# Substitutions in a minibinder against an SRPBCC family protein

The target was an SRPBCC family protein from Dermacoccus.

Target sequence: MKRIDVHADGPASVDAAWQAYVHVDRWRDWSPHMPPVEADAVVISPGAEGRWRLGPVTVGRFVITDVDAAARTWNWRVSVLGLTTTGEHRVEVRRSGCRCHMAMDLPPLVGHAYRPVAWWALHRLARSS

Starting binder sequence: MTLEERAAAAAMRFIEIVARRNGMSPRNIRRLLREMRRDVERAVANGDLDDDFDDEDLRIFYLLISPQ

Structure prediction before any mutation:
Amino acid sequence: MKRIDVHADGPASVDAAWQAYVHVDRWRDWSPHMPPVEADAVVISPGAEGRWRLGPVTVGRFVITDVDAAARTWNWRVSVLGLTTTGEHRVEVRRSGCRCHMAMDLPPLVGHAYRPVAWWALHRLARSS
Amino acid sequence: MTLEERAAAAAMRFIEIVARRNGMSPRNIRRLLREMRRDVERAVANGDLDDDFDDEDLRIFYLLISPQ
Repeated sequence: MKRIDVHADGPASVDAAWQAYVHVDRWRDWSPHMPPVEADAVVISPGAEGRWRLGPVTVGRFVITDVDAAARTWNWRVSVLGLTTTGEHRVEVRRSGCRCHMAMDLPPLVGHAYRPVAWWALHRLARSS
Repeated sequence: MTLEERAAAAAMRFIEIVARRNGMSPRNIRRLLREMRRDVERAVANGDLDDDFDDEDLRIFYLLISPQ
């Protein structure tokens, strides 16, 4: 396992980026590669669960472990195709917008491949309106 | 083919299957990947990627999004 830690800056306000991060129905707007999400809540909260499906097959599941709206952080536990990991997410103010972050542990090849994809997702998130 | 190249090809095939199940055509997938590549390349040129990106991250990424 190798930790990836990724961030991207953009012009969105911290509030706009935060709302797009915590509204599950917005996830596919900034991550267009994501499969459909079935979640038990539209706005994430600790204990909220969801899954990704490919036709009749569940390919991944998540559980939200922490949400701190004041700090603008949230964390989850994720299982995809037998790989289980945790993820940390944060949005912070920057001079003329925001910085969006994510960190997680991944197998080295997966981590190398995913890092630019994760950056691109955060790049789009940081431009949310 | 190297292990990395086989892994990249397998990942691309999986992404295409998932996208088709979600109603995205192969043409739209390729367009999305071209947009992603362009944005990443611009960020590299402008120094806008974070400090932890290295040449291996970019090499594997470009293998992943290249036509097979």

All structures and binding effects described here were computed predictions, and none was measured experimentally.

## The binder's loop and first two helices

The Leu49Arg variant showed a predicted loss in affinity relative to the starting design, which served as the initial template. Leu49, in a binder loop, had rested against the target's Trp119. With arginine there, the binder could not be placed reliably. Losing a hydrophobic partner for the indole ring was a plausible cause, though no contacts could confirm it.

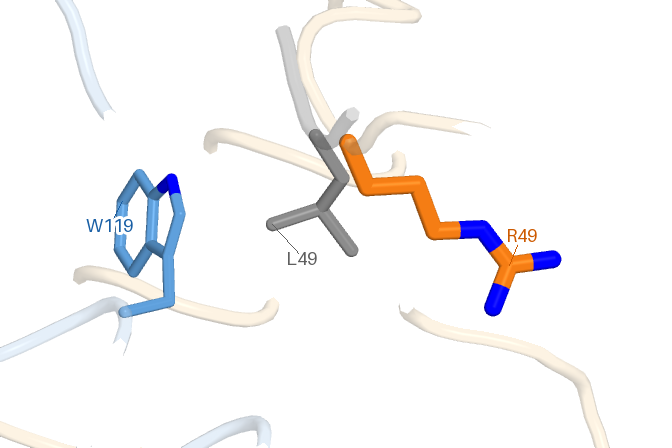
Leu49Arg is overlaid on the template's pose beside Trp119, with the old side chain gray, the new one orange and target residues blue. Each close-up shows one of several predicted models, with close polar atoms joined by dashes; only those that persist from model to model count as bonds in the text.

For Arg21Gln + Glu35Arg, predicted binding remained about the same, and the template was kept. Gln21 preserved arginine's contact with the target's Leu54. Glu35 had only grazed the target's Trp120, whereas Arg35 brought a positive charge close to the target's Arg124. Meanwhile, the binder's Asn22 gained hydrogen bonds to the target backbone at Pro32 and Met34, perhaps offsetting that repulsion.

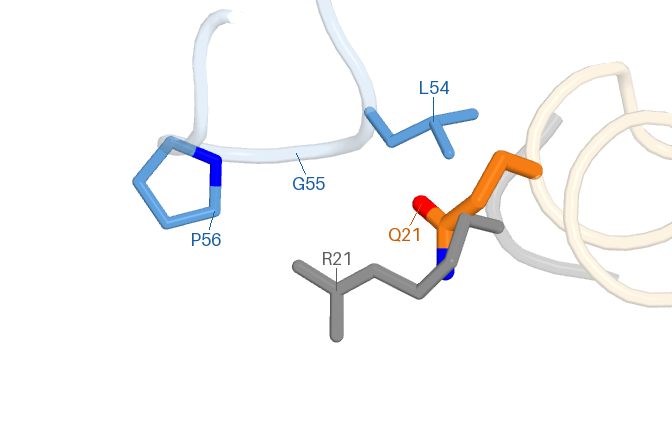
Arg21Gln is shown near target residues Leu54, Gly55 and Pro56.

Val18Ser + Arg21Ala was predicted to be a greatly improved binder and became the template. Both positions in helix 1 had touched the target's Leu54. Ser18 kept valine's contact with the target's Pro35 and hydrogen-bonded to the backbone of neighboring His33, while Ala21 met the target's Pro36. The binder's Ile15 also reached the target's Val117, although its Asp50 lost hold of the target's His7. Smaller side chains may have let the helix settle against this proline-rich loop, but the pair did not reveal each substitution's share.

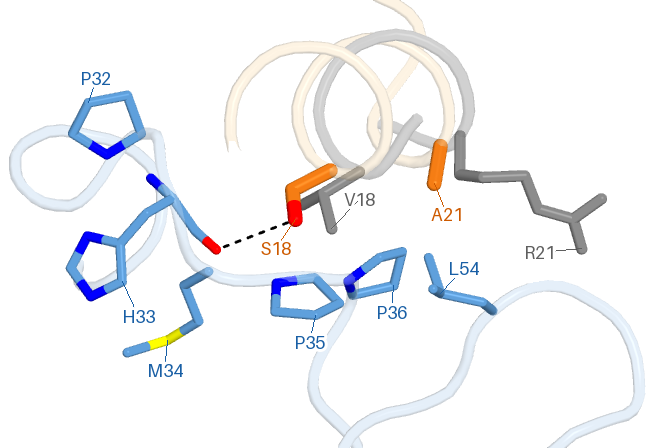
Val18Ser + Arg21Ala is shown in the new pose with target residues Pro32 to Pro36 and Leu54.

Modeling Ala19Lys + Leu64Phe suggested severely impaired binding. Ala19 had scarcely reached the target's Pro32. Lys19 hydrogen-bonded to the backbone from there to Met34, but approached the target's positively charged Arg28. In helix 3, Leu64 had covered the target's Pro116 and Val117, whereas Phe64 found no stable partner. Repulsion, lost packing or both could have outweighed the new hydrogen bonds.

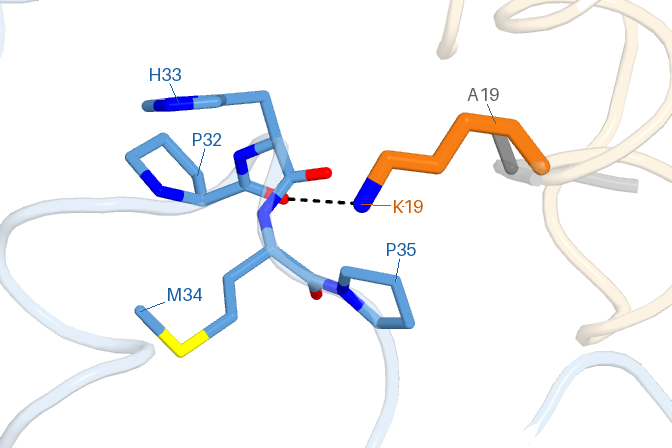
Ala19Lys is shown in the new pose beside target residues Pro32 to Pro35.

## Around the target's tryptophans and proline-rich loop

Asp39Glu + Leu49Phe weakened predicted binding. In helix 2, Asp39 had both hydrogen-bonded to the target's Trp120 and lain against it. The longer glutamate kept the bond and a contact with the target's His123, but lost the tryptophan packing. Phe49 met the target's Trp119 as leucine had. These modest differences did not establish which substitution was responsible.

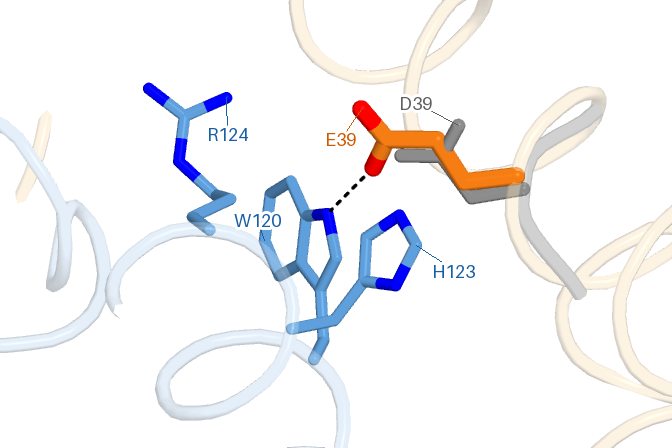
Asp39Glu is shown with target residues Trp120, His123 and Arg124.

The reversion Ser18Val brought a large predicted loss in affinity. Valine could not reproduce serine's hydrogen bond to the target's His33 backbone, and the binder's residues 18 and 21 both returned to the target's Leu54. The contact between binder Ile15 and target Val117 also disappeared. This single substitution showed that position 18 mattered in its own right, possibly because a branched side chain held helix 1 away from the loop.

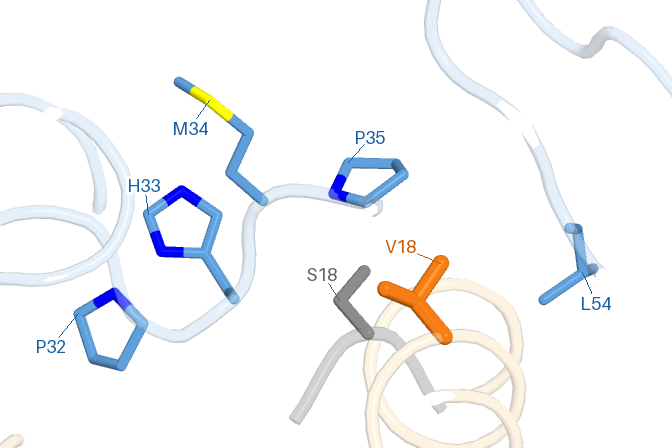
Ser18Val is shown with target residues Pro32 to Pro35 and Leu54.

With Ala21Thr + Ile60Ser, predicted binding deteriorated sharply. Thr21 touched the target's Leu54 in place of Pro36. In helix 3, Ile60 had spanned the target's His112 and Ala113, but the small, polar serine reached only the histidine. Either reduced hydrophobic coverage or the loss of the proline contact could have been costly.

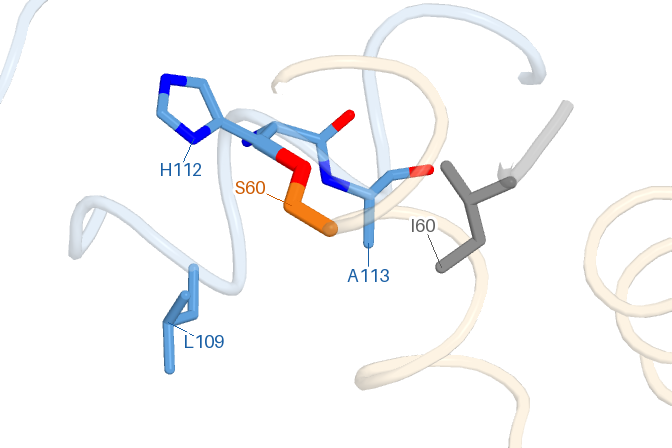
Ile60Ser is shown in the new pose near target residues Leu109, His112 and Ala113.

Phe14Met was predicted to be an improved binder and was carried forward as the template. Phe14, in helix 1, had leaned on the target's Pro35, whereas methionine reached Ala113 and Tyr114 in a target helix. The binder's Ala7 gained contacts with the target's His112 and Ala113, and its Ile15 exchanged the target's His33 for Trp120. A flexible, unbranched hydrophobic chain apparently allowed the two helices to fit together better than the rigid ring had.

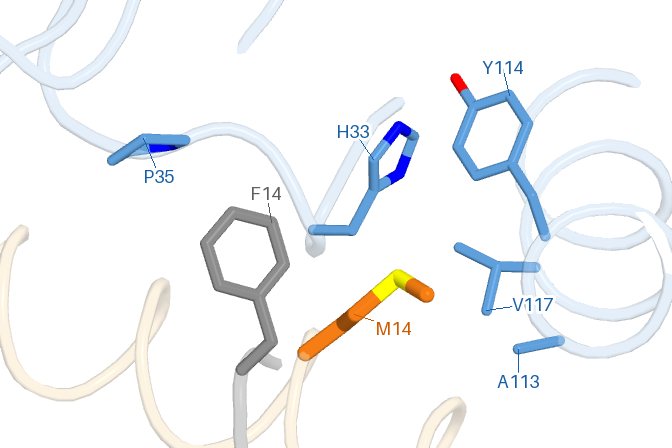
Phe14Met is shown among target residues His33, Pro35, Ala113, Tyr114 and Val117.

## Along the target helix from Leu109 to Arg124

In the model, Leu32Trp + Phe53Tyr strongly impaired binding. At binder position 32, in helix 2, tryptophan kept leucine's contacts with the target's Pro32 and Trp120 and added Arg124. In the binder's loop, Tyr53 stayed against the target's Arg115 but lost phenylalanine's contact with Trp119. The added hydroxyl may have suited that nonpolar site poorly, although the bulk of Trp32 could also have contributed.

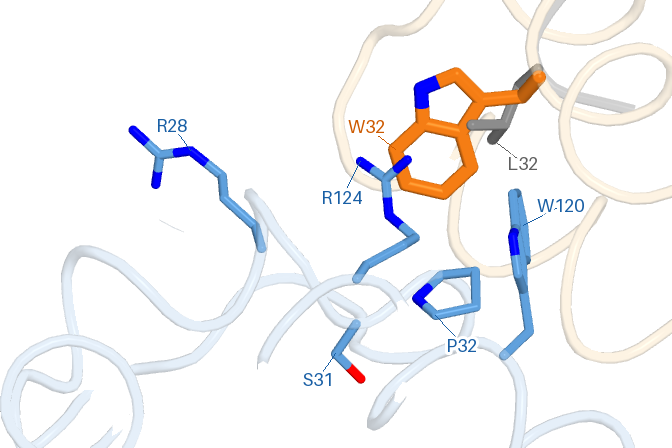
Leu32Trp is shown with target residues Arg28, Pro32, Trp120 and Arg124.

Ala7Ser + Ala43Ile reduced predicted affinity. Both positions kept their target partners: His112 and Ala113 for Ser7, and Trp119 for Ile43. However, the binder's Leu49 lost contact with Trp119. Isoleucine in helix 2 may have crowded it out, and serine may have brought an unsatisfied hydroxyl into a snug space.

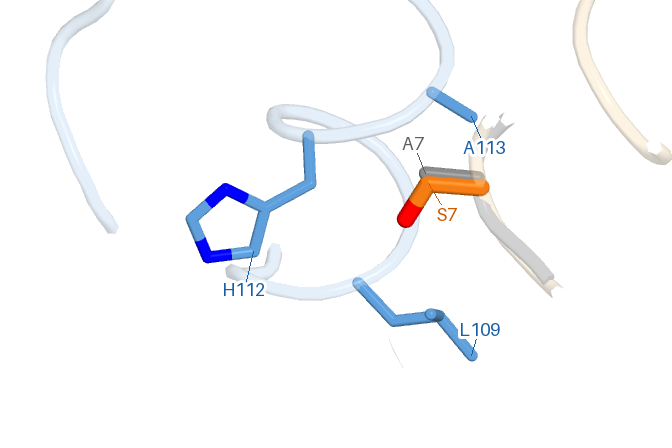
Ala7Ser is shown beside target residues Leu109, His112 and Ala113.

The Leu3Glu + Phe53Leu variant showed a steep fall in predicted affinity. Near the start of helix 1, Leu3 had touched the target's Leu109 and His112. Glu3 retained only Leu109, a poor partner for a charged group, and the binder's Ala7 lost its contacts. Leu53 kept the target's Arg115 but traded Trp119 for Pro116. Both replacements of Phe53 had thus lost the tryptophan, suggesting a role for the plain phenyl ring, though neither was tested alone.

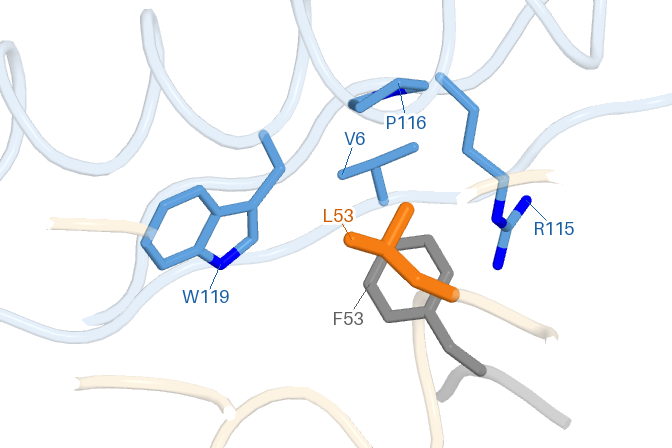
Phe53Leu is shown with target residues Val6, Arg115, Pro116 and Trp119.

For Ala21Ser + Asp39Glu, predicted binding worsened greatly. Ser21 only brushed the target's Pro35, Pro36 and Leu54, where alanine had sat firmly against Pro36. Glu39 again preserved the hydrogen bond to the target's Trp120 while losing the packing against it. Both changes loosened nonpolar contact, but that did not clearly explain so large an effect.

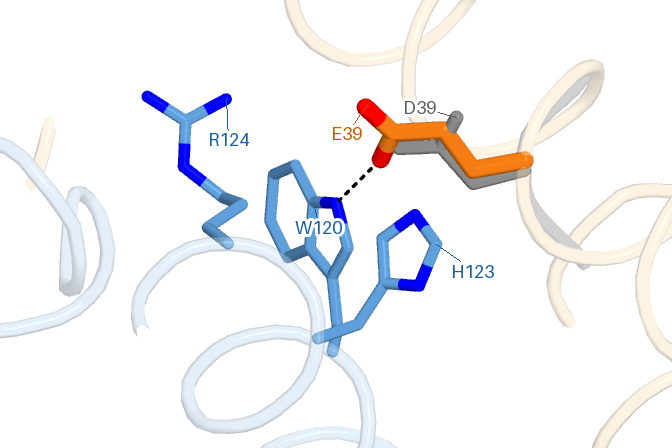
Asp39Glu is shown beside target residues Trp120, His123 and Arg124.

Met14Val + Ala43Trp was predicted to be a severely impaired binder, and it yielded no trustworthy arrangement on the target. Met14 had reached the target's Ala113 and Tyr114, and Ala43 had adjoined its Trp119. Valine might have been too short and tryptophan too bulky, but there were no dependable contacts to test either idea.

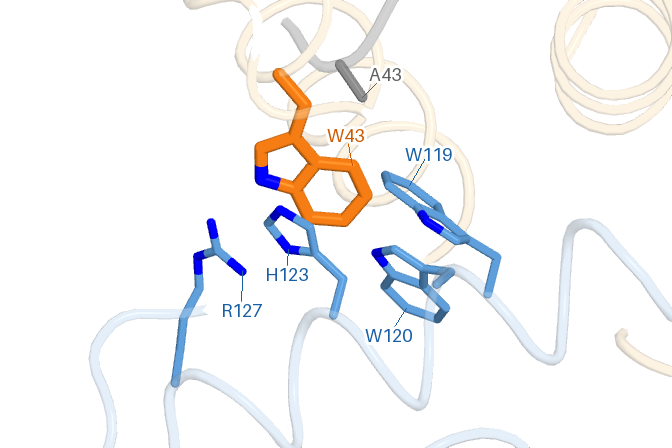
Ala43Trp is shown near target residues Trp119, Trp120, His123 and Arg127.

When Ala21Tyr + Ile60Asn was modeled, it appeared to weaken binding substantially. Tyr21 gave up the target's Pro36 and found no lasting replacement. Asn60 exchanged isoleucine's packing against the target's His112 and Pro116 for a hydrogen bond to the His112 backbone. The binder shifted, its Ala7 losing contact and its Met14 leaving the target's Tyr114. The new polar bond seemingly could not compensate.

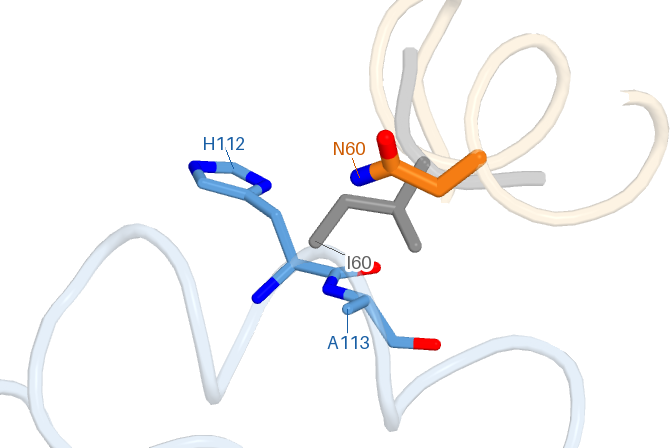
Ile60Asn is shown in the new pose beside target residues His112 and Ala113.

## The face of binder helix 1

Ser18Ala + Asn22Arg strengthened predicted binding and became the template. Ala18 lost serine's hydrogen bond but remained against the target's His33, Met34 and Pro35. Arg22 kept asparagine's bond to the target's Met34 backbone, added one to the Pro32 backbone, and extended its packing from Pro36 to Pro35. Arginine's long chain and guanidinium group were well suited to prolines and exposed carbonyls. Neither substitution was isolated, but the result suggested that smallness mattered more at position 18 than a hydroxyl did.

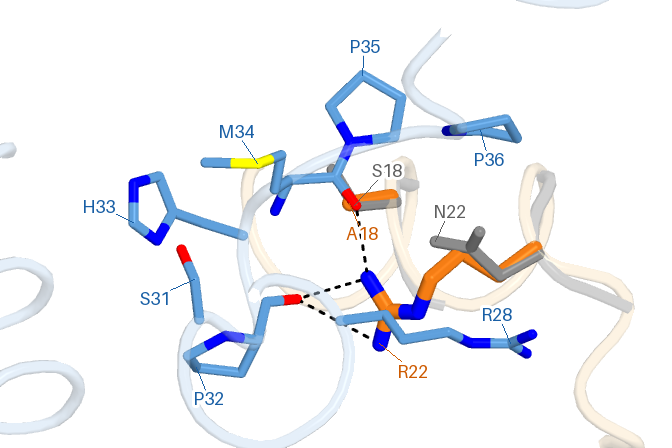
Ser18Ala + Asn22Arg is shown with target residues Arg28 and Ser31 to Pro36.

Ala11Tyr + Phe61Met produced a large loss in predicted affinity. Ala11 had only skimmed the target helix. Tyr11 pressed against the target's Ala113, Tyr114 and Val117 and hydrogen-bonded to its Val110 backbone, but the binder's Ala7 lost contact and its Leu3 left the target's His112. Met61, in helix 3, kept phenylalanine's target partners, Pro116 and Trp119. Tyrosine may have wedged the helices apart, although a cost from losing the Phe61 ring could not be excluded.

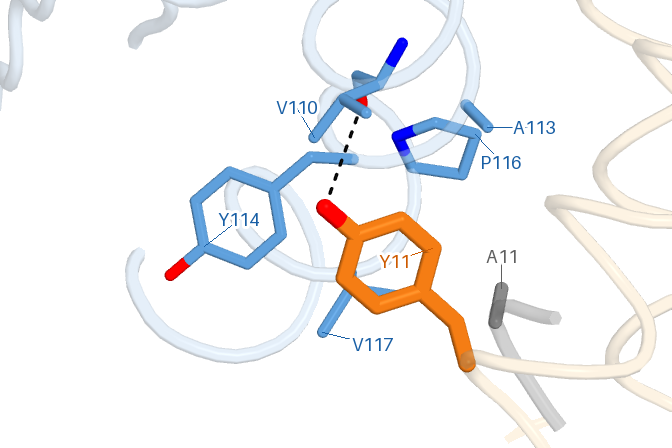
Ala11Tyr is shown with target residues Val110, Ala113, Tyr114, Pro116 and Val117.

## The interface as a whole

The best design came from the Ser18Ala + Asn22Arg variant and differed from the start by Phe14Met + Val18Ala + Arg21Ala + Asn22Arg. It was predicted to bind far better than the starting design, with a confidently modeled interface.

Final binder sequence: MTLEERAAAAAMRMIEIAARARGMSPRNIRRLLREMRRDVERAVANGDLDDDFDDEDLRIFYLLISPQ

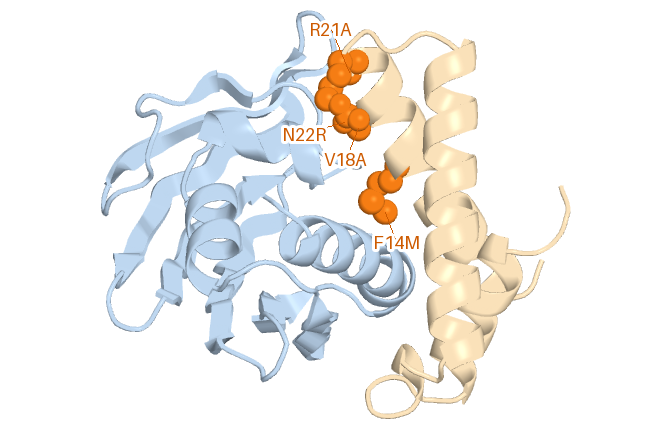
The final complex is shown with the target pale blue, the binder pale orange and side chains that differ from the start as orange spheres.

Against the target's Pro32 to Pro36 loop, the predictions favored small binder residues at 18 and 21, with Arg22 bonding to the backbone. Beside the target's His112 to Tyr114, they favored flexible Met14, alanines at 7 and 11, and hydrophobic Leu3 and Ile60. Only the preferences for Met14 over phenylalanine and Ser18 over valine were isolated in favor of one side chain over another with both complexes resolved.

The target's Pro116, Trp119 and Trp120 were best served by nonpolar binder residues, including Ile15, Leu32, Ala43, Leu49, Phe53, Phe61 and Leu64. The binder's short Asp39 hydrogen-bonded to Trp120, while its Glu35 and Asp57 formed salt bridges with the target's Arg124 and Arg115, respectively.

The predictions disfavored valine at binder position 18 and arginine at 49. More tentatively, since the evidence came from paired substitutions, they argued against bulk at 11, 21 and 43 and polar replacements at 3 and 60. Extra hydrogen bonds did not rescue variants that gave up close packing elsewhere.